How does a protein grip a row of β-strands where greasy leucines and aromatic rings lie beside charged side chains and exposed backbone? It has to cover the nonpolar surface while giving buried polar groups partners to replace water. That is the problem at this site on Rof, a transcriptional antiterminator from Acidithiobacillaceae, and our binder is a nanobody. The structures and binding effects here are all inferred by computation, not observed.

The target: MSAPAEPYVPISCALHSELELAAMRRRPLQLQLRNGRSLRGTITDVWTAYGREWLLLAVQSASSRSDYLIDLTQIEGAYAVQS

The starting nanobody: QVQLQESGGGLVQAGGSLRLSCAVSGIDFGEIGPYWYRQAPGKQRELVAIIIFEGMIRYADSAKGRFTISRDNTKNTVYLQMDNLKPEDTAVYYCNADLDMEQYWGQGTQVTVSS

Folding the sequences together gives this model.
């Protein structure tokens, strides 16, 4: 089990609401993470565990699918995908 | 360094059962994964089952009620028990680990269900 590398820092209420709305509407998002990475996908689930909130992001390409479990505190921004 | 190895595939009659194993070496996977995916010929890879932490389990609709994912942390292994198998379950089954946003895949194990 890997421990978190950084102290817990909650996300803003505005970002939290945007993520929940996107999850409910199955709206594709591009997520910008604190470590500099960017992921594009659809939120398929959100839940609470270990005192934190998590989301499952489905990233689909033409021939494969990957699923990323992301601690909401690691998200710096969420942006709608055009079209 | 990080290795995932699937085993337990094979040929089975419709209605039968198989138990797949995914053994992880080179790292402790912690609370997350590995996940099970499958890919039938000519189809996109699809998620079959995930286990997150010690009780957060999700299944694809096609697997609900027939497949059971479980984990044995002492063996660093995740299992997929597949019951009441159908020909449409025929696919290569892969396990995947998502560790710190890095994806690791096994080589896959073939499951073939005859009618």
């Amino acid at each position: 089990m890997s421990a978190p590398a950084e102290p817990y820092v909650p996300i803003s209420c505005a970002l939290h609401s945007e993520l929940e709305l996107a999850a409910m509407r199955r709206r594709p998002l591009q997520l910008q993470l604190r470590n500099g990475r960017s992921l594009r996908g659809t939120i398929t689930d959100v839940w609470t565990a270990y005192g934190r909130e998590w989301l499952l992001l489905a990233v689909q390409s033409a021939s494969s699918r990957s699923d990323y479990l992301i601690d909401l505190t690691q998200i710096e921004g969420a942006y709608a995908v055009q079209s | 360094q990080v290795q995932l190895q699937e085993s337990g595939g094979g040929l089975v009659q419709a209605g039968g059962s198989l138990r797949l194993s995914c053994a992880v070496s080179g790292i402790d996977f912690g609370e997350i994964g590995p996940y099970w995916y499958r890919q039938a010929p000519g189809k996109q890879r699809e998620l079959v089952a995930i286990i997150i932490f010690e009780g957060m389990i999700r299944y694809a609709d096609s697997a609900k009620g027939r497949f059971t994912i479980s984990r044995d942390n002492t063996k660093n292994t995740v299992y997929l028990q597949m019951d009441n198998l159908k020909p449409e379950d025929t696919a290569v089954y892969y396990c995947n680990a998502d560790l710190d946003m890095e994806q690791y895949w096994g080589q896959g194990t073939q499951v073939t269900v005859s009618s």

Numbering is sequential along each chain, not by an antibody scheme. Every replacement is in the nanobody, and its contact partners belong to Rof. Each step is compared with the current lead, initially the starting design, and is discarded unless we say otherwise.

## Step 1: Positions 31 and 53

We begin with Glu31→Gly + Phe53→His. In CDR1, Glu31 grazes Rof's Tyr50; in CDR2, Phe53 lies against Ala49, Tyr50, Trp54 and Leu69. Predicted affinity falls, and the model cannot place the variant reliably. A smaller, more polar ring may suit this patch poorly, though glycine could also contribute.

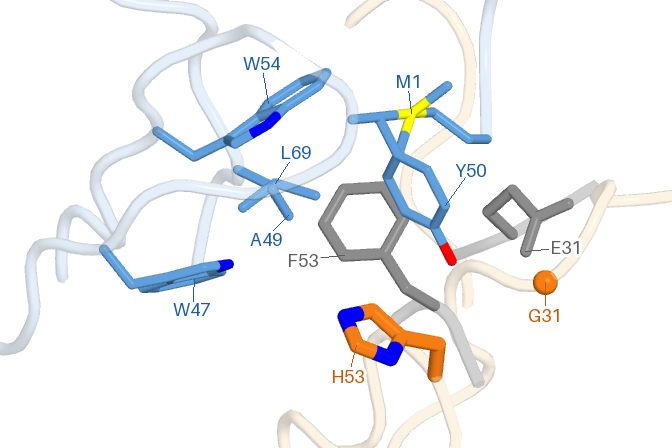
Glu31→Gly + Phe53→His near Rof's Tyr50, Trp54 and Leu69, with old side chains gray, new ones orange and target residues blue. In every panel, a dashed line is a polar contact in that particular model; the discussion ignores those that don't recur across predictions.

## Step 2: Two CDR2 side chains

Next comes Ile52→Met + Met56→Gly. Both original residues touch Rof's Trp47, and Ile52 also reaches Leu69. Predicted binding is weaker, with no dependable structure. Disturbing both contacts with the tryptophan together may be costly here.

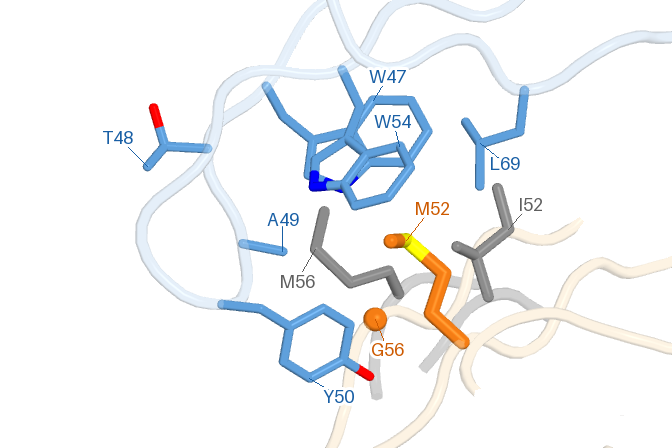
Ile52→Met + Met56→Gly near Rof's Trp47, Trp54 and Leu69.

## Step 3: Two isoleucines

Ile52→Met + Ile57→Thr pairs that same Trp47 and Leu69 contact with a residue that has no regular partner. This is predicted to weaken binding. The docking is uncertain, so contacts cannot tell us which replacement matters.

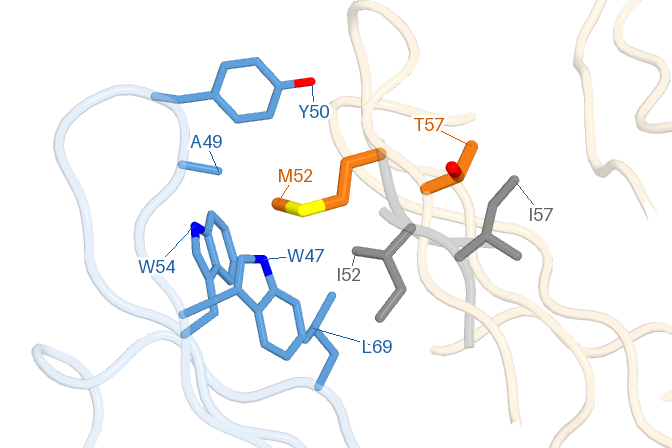
Ile52→Met + Ile57→Thr near Rof's Trp47 and Leu69.

## Step 4: Proline and glycine

With Phe53→Pro + Met56→Gly, we replace the ring beside Rof's Tyr50 and Trp54 and the methionine on Trp47. Predicted affinity falls and no clear binding mode emerges. Perhaps this lead cannot spare so much nonpolar surface.

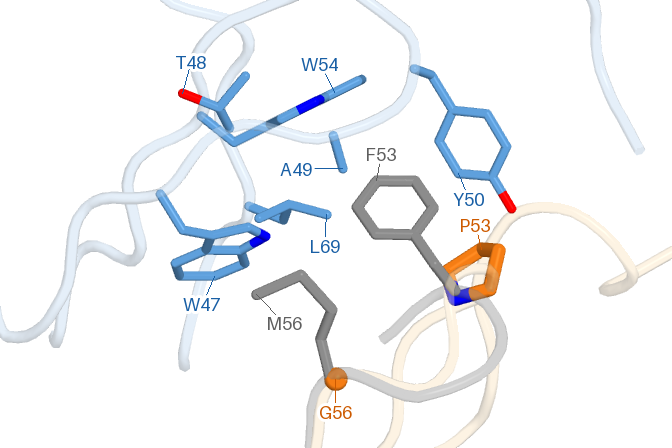
Phe53→Pro + Met56→Gly, overlaid on the lead's pose, near Rof's Trp47, Tyr50 and Trp54.

## Step 5: CDR2 and CDR3

Now take Ile52→Thr + Asp98→Ser. Ile52 meets Rof's Trp47 and Leu69, while Asp98, in CDR3, touches Tyr68 and hydrogen-bonds to the Leu69 backbone. Predicted binding is weaker, the geometry unresolved. Serine may be too short for that bond, or threonine too polar for its neighbors.

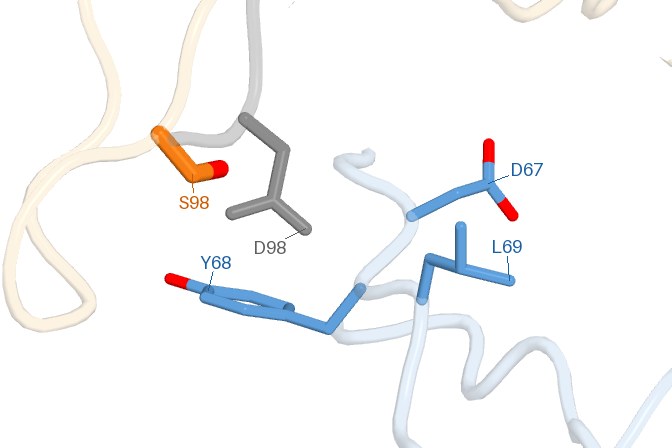
Asp98→Ser beside Rof's Asp67, Tyr68 and Leu69.

## Step 6: Back to 31 and 53

Glu31→Gly + Phe53→Pro again alters the two residues touching Rof's Tyr50. Predicted affinity falls, without a trustworthy complex. Every variant lacking Phe53 has lost so far, suggesting that the starting arrangement uses its ring, but it has never changed alone.

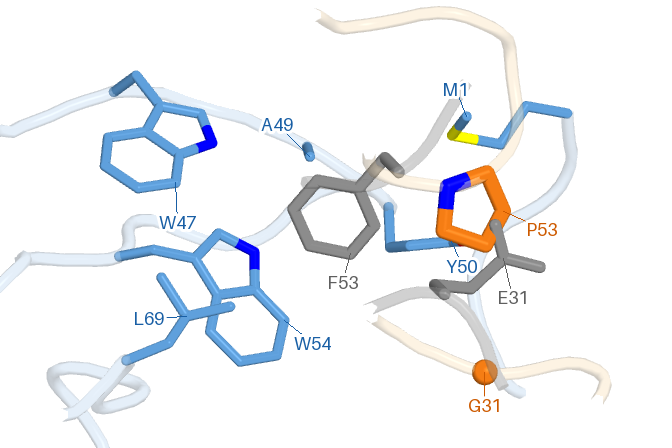
Glu31→Gly + Phe53→Pro near Rof's Tyr50, Trp54 and Leu69.

## Step 7: Along a target strand

In Tyr35→Asp + Asp98→Ala, the CDR1 tyrosine rests against Rof's Asp67, and the aspartate bonds to the Leu69 backbone. The pair is predicted to weaken binding, and its placement is doubtful. Aspartate could repel Asp67, while alanine's side chain cannot hydrogen-bond.

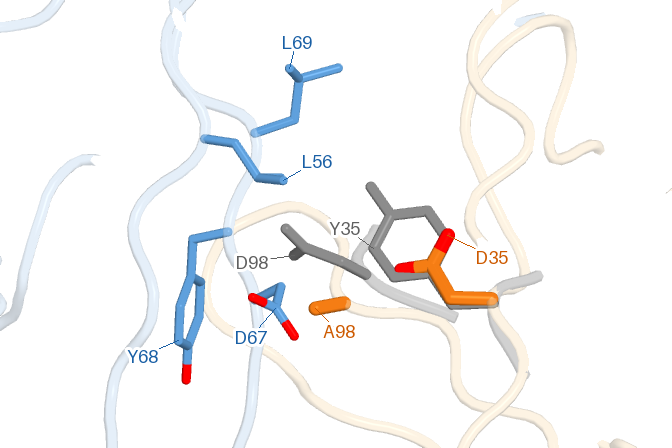
Tyr35→Asp + Asp98→Ala, overlaid on the lead's pose, beside Rof's Asp67 and Leu69.

## Step 8: Histidine and proline

Tyr35→His + Asp98→Pro revisits those contacts with Rof's Asp67, Tyr68 and Leu69. Predicted binding is weaker, again with no reliable model. This time we add no negative charge, so losing the original side chains is a plausible common cause.

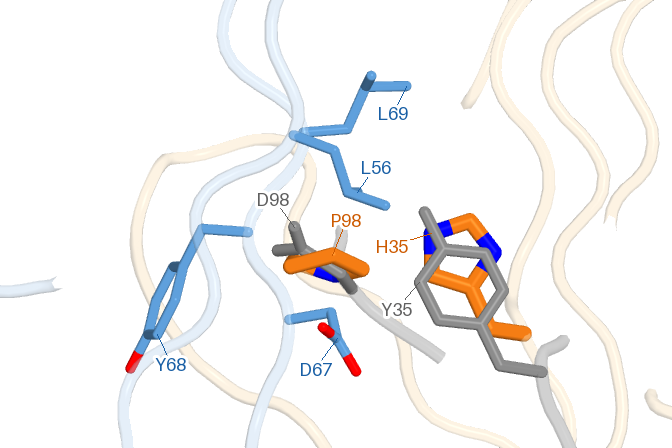
Tyr35→His + Asp98→Pro beside Rof's Asp67, Tyr68 and Leu69.

## Step 9: Two aromatic rings

Consider Met56→Tyr + Gln103→Phe. Met56 touches Rof's Trp47; Gln103, in CDR3, lies along Ser66 and Tyr68 and hydrogen-bonds to the Asp67 backbone. Predicted affinity falls, leaving the orientation unclear. Phenylalanine cannot make glutamine's bond, which may be part of the reason.

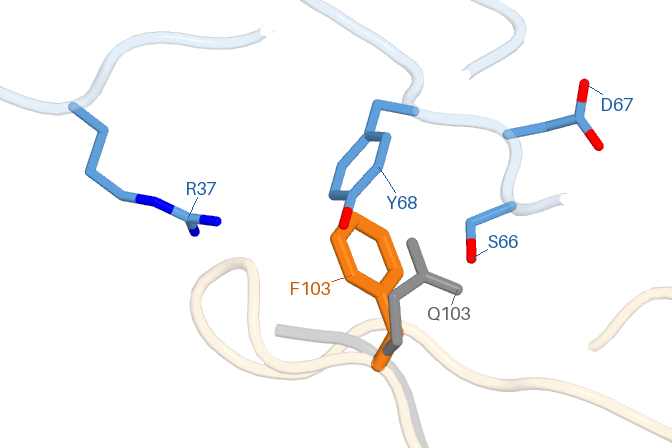
Gln103→Phe, overlaid on the lead's pose, near Rof's Ser66, Asp67 and Tyr68.

## Step 10: Two polar contacts

Arg58→Asn + Gln103→Met involves CDR2's salt bridge to Rof's Asp45 and that same bond to Asp67. Predicted binding is weaker, and no convincing complex forms in the model. Asparagine lacks the charge and methionine the amide, so either loss could matter.

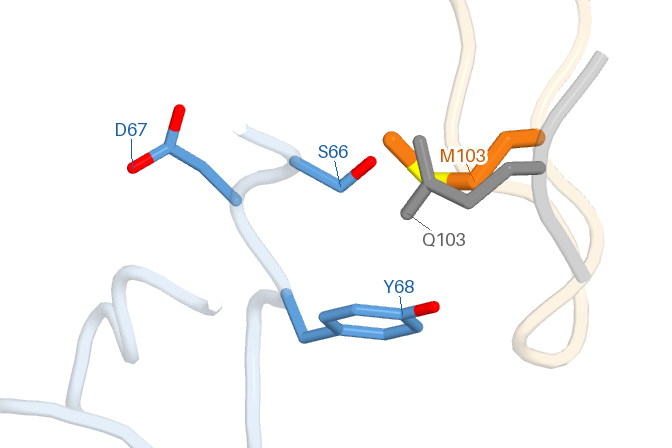
Gln103→Met near Rof's Ser66, Asp67 and Tyr68.

## Step 11: Facing two leucines

Ile32→Leu + Ile50→Ala changes residues that contact Rof's Leu69 and Leu56, respectively. Predicted affinity falls, and the fit is indeterminate. Alanine may leave a gap over Leu56, or leucine's different branching may sit poorly.

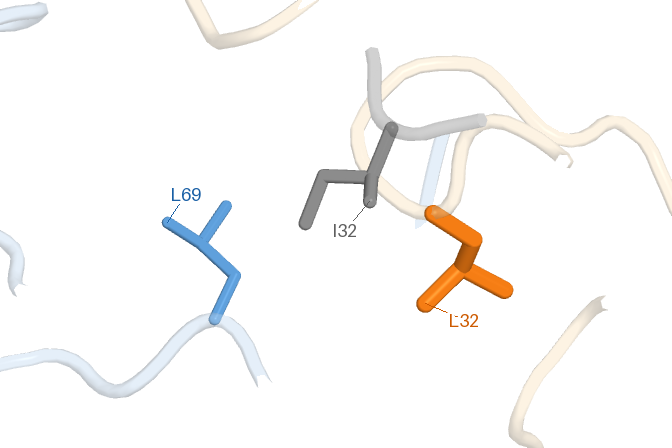
Ile32→Leu, overlaid on the lead's pose, beside Rof's Leu69.

## Step 12: Valine and alanine

Glu31→Val + Ile52→Ala takes on the glancing contact with Rof's Tyr50 and the fuller ones with Trp47 and Leu69. Predicted affinity is essentially unchanged. Val31 finds no lasting partner and Ala52 only brushes Leu69, so Ile52 appears dispensable, at least in this pairing. We keep the current lead.

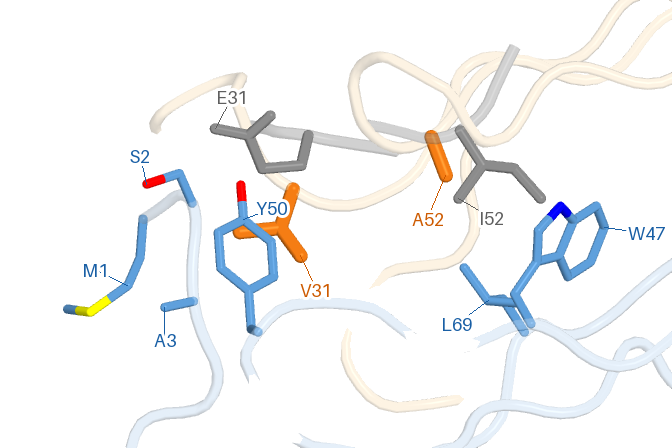
Glu31→Val + Ile52→Ala near Rof's Trp47, Tyr50 and Leu69.

## Step 13: Positions 33 and 58

In Gly33→Val + Arg58→Lys, the glycine has no regular contact and the arginine pairs with Rof's Asp45. Predicted affinity rises, and this becomes the current lead. Lys58 keeps the salt bridge and also lies against Trp47, while Val33 reaches Met1.

Elsewhere, nanobody Ile32 trades Leu69 for a backbone bond with Met1, Tyr35 bonds to the Asp67 backbone, and framework Leu47 touches Asp67. Nanobody Tyr37 and Asp98 lose their packing against Arg65 and Tyr68, respectively. The gain may reflect this wider resettling, and we cannot credit either replacement alone.

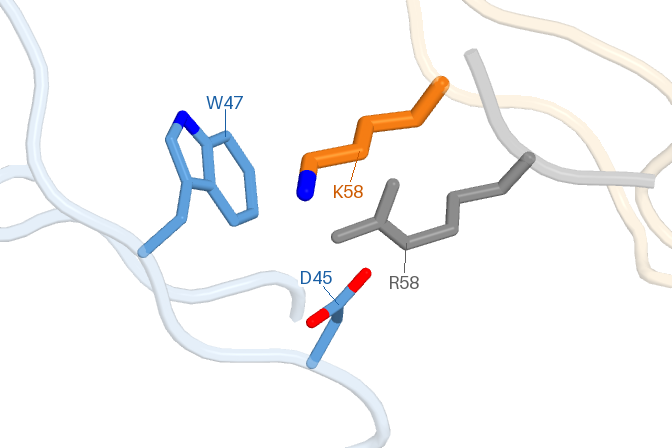
Arg58→Lys beside Rof's Asp45 and Trp47.

## Step 14: Positions 52 and 101

We turn to Ile52→Met + Met101→Tyr. Ile52 still touches Rof's Trp47 and Leu69. Met101, in CDR3, sits among Leu33, Leu39, Tyr68 and Ile70, its backbone bonded to Arg37. The pair is predicted to strengthen binding, and we carry both forward.

Met52 keeps Leu69 and exchanges Trp47 for Trp54. Tyr101 retains Leu33, Tyr68 and Ile70 but gives up Leu39 and the backbone bond. Nanobody Met56 gains Leu69, and Asp100's backbone bonds to Asn35. A broad ring may cover this hydrophobic patch well. Met52 appeared in two losing pairs, so its value may depend on its surroundings.

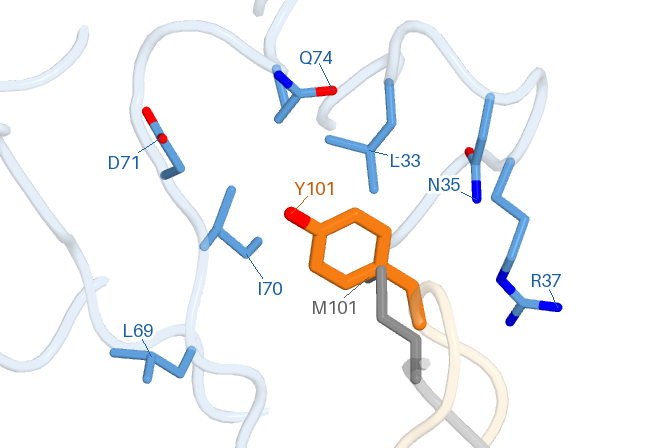
Met101→Tyr near Rof's Leu33, Arg37 and Ile70.

## Step 15: Two glycines

Next is Pro34→Gly + Met56→Gly. Pro34, in CDR1, has no consistent partner, whereas Met56 now touches Rof's Trp47, Tyr50, Trp54 and Leu69. Predicted binding is stronger, making this the current lead.

Gly34 stays out of contact, Gly56 merely skims Tyr50, and nanobody Leu47 leaves Asp67. But the backbone of nanobody Ile57 now hydrogen-bonds to Tyr50. Glycine may let the loop adjust, a benefit that did not show when Gly56 had other companions in steps 2 and 4.

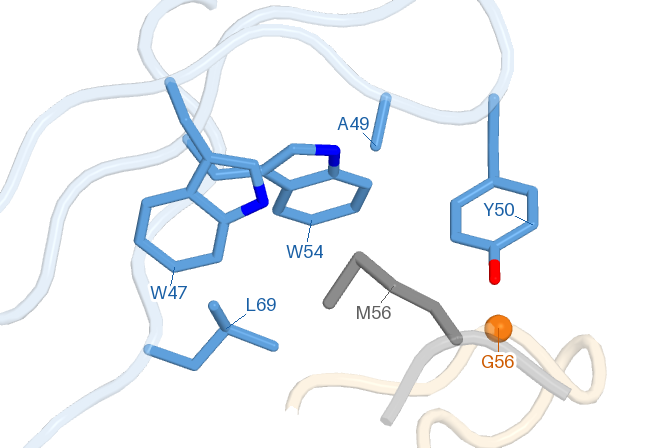
Met56→Gly near Rof's Trp47, Tyr50, Trp54 and Leu69.

## Step 16: Positions 57 and 103

Ile57→Phe + Gln103→Ile alters the residue whose backbone binds Rof's Tyr50 and the glutamine that meets Asp67 and Tyr68. Predicted affinity falls. Phe57 preserves its bond, but Ile103 keeps only Tyr68. Nanobody Asp100 loses Asn35, while Val33 gains Leu69 and Tyr101 gains Arg37. As in steps 9 and 10, losing the amide's bond to the Asp67 backbone is a likely cost.

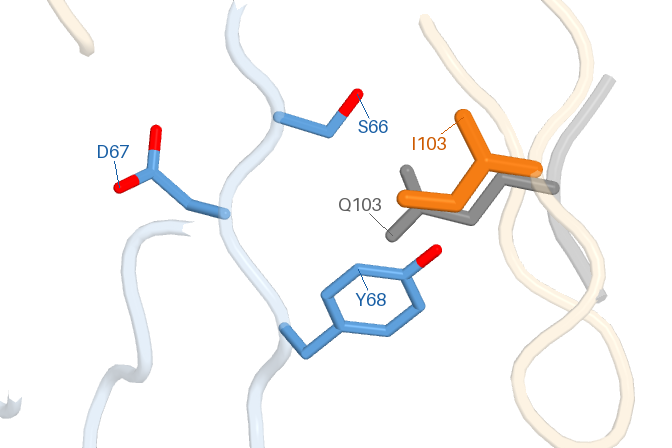
Gln103→Ile beside Rof's Ser66, Asp67 and Tyr68.

## Step 17: Positions 53 and 57

Now we try Phe53→Pro + Ile57→Phe. Phe53 no longer has a regular partner, and Ile57 binds Rof's Tyr50 through its backbone. Predicted affinity rises, and we keep both.

Pro53 makes no lasting contact, and Phe57 holds the bond. Nanobody Met52 gains Tyr50 and Val33 gains Leu69, while Trp105 leaves Ser66. Unlike in steps 4 and 6, proline replaces an idle ring, and it may help shape the loop. Phe57's presence here also points toward Ile103 as the liability in step 16.

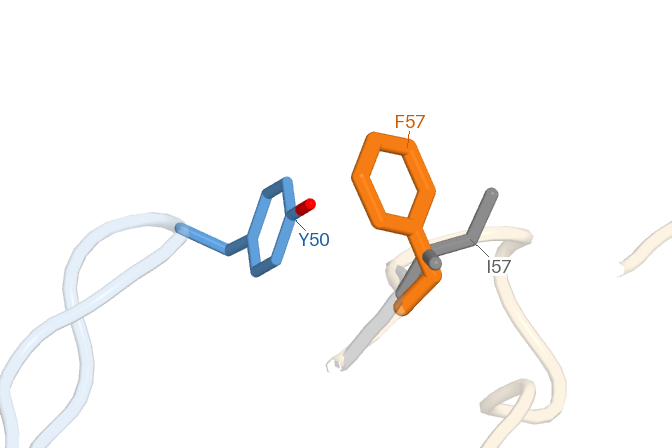
Ile57→Phe beside Rof's Tyr50.

## What Rof asks of a binder

That last design is the best overall, with a confidently modelled interface and far stronger predicted binding than the start.

Its sequence: QVQLQESGGGLVQAGGSLRLSCAVSGIDFGEIVGYWYRQAPGKQRELVAIIMPEGGFKYADSAKGRFTISRDNTKNTVYLQMDNLKPEDTAVYYCNADLDYEQYWGQGTQVTVSS

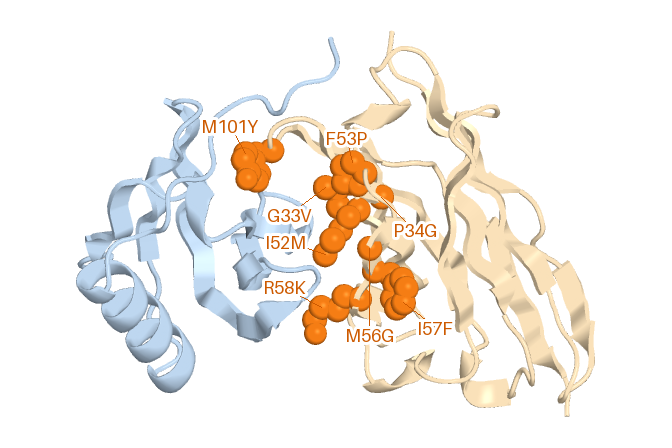
The final complex, with Rof pale blue, the nanobody pale orange and side chains that differ from the start as orange spheres.

The predictions favor hydrogen-bonding side chains along Rof's strand from Ser66 to Leu69. Nanobody Tyr35, framework Tyr37 and Gln103 all bond to the Asp67 backbone, and framework Arg45 extends the row to the backbone of Rof's Arg65.

Around this, they favor hydrophobic cover: nanobody Val33 on Leu69, Ile50 on Leu56, Met52 against Tyr50, Trp54 and Leu69, and Tyr101 over Leu33, Leu39, Tyr68 and Ile70. Opposite charges complete the site, with nanobody Lys58 facing Asp45 and Glu102 facing Arg37. Backbone bonds run from nanobody positions 57 and 100 to Rof's Tyr50 and Arg37.

They disfavor pairs that make nanobody position 103 nonpolar, remove the charge at 58, shrink Ile50, or replace Tyr35 or Asp98, although none of these changes is tested alone. Proline at 53 and glycine at 56 are favored only in the later, remodelled interface, so judge such loop replacements against the contacts the current lead makes.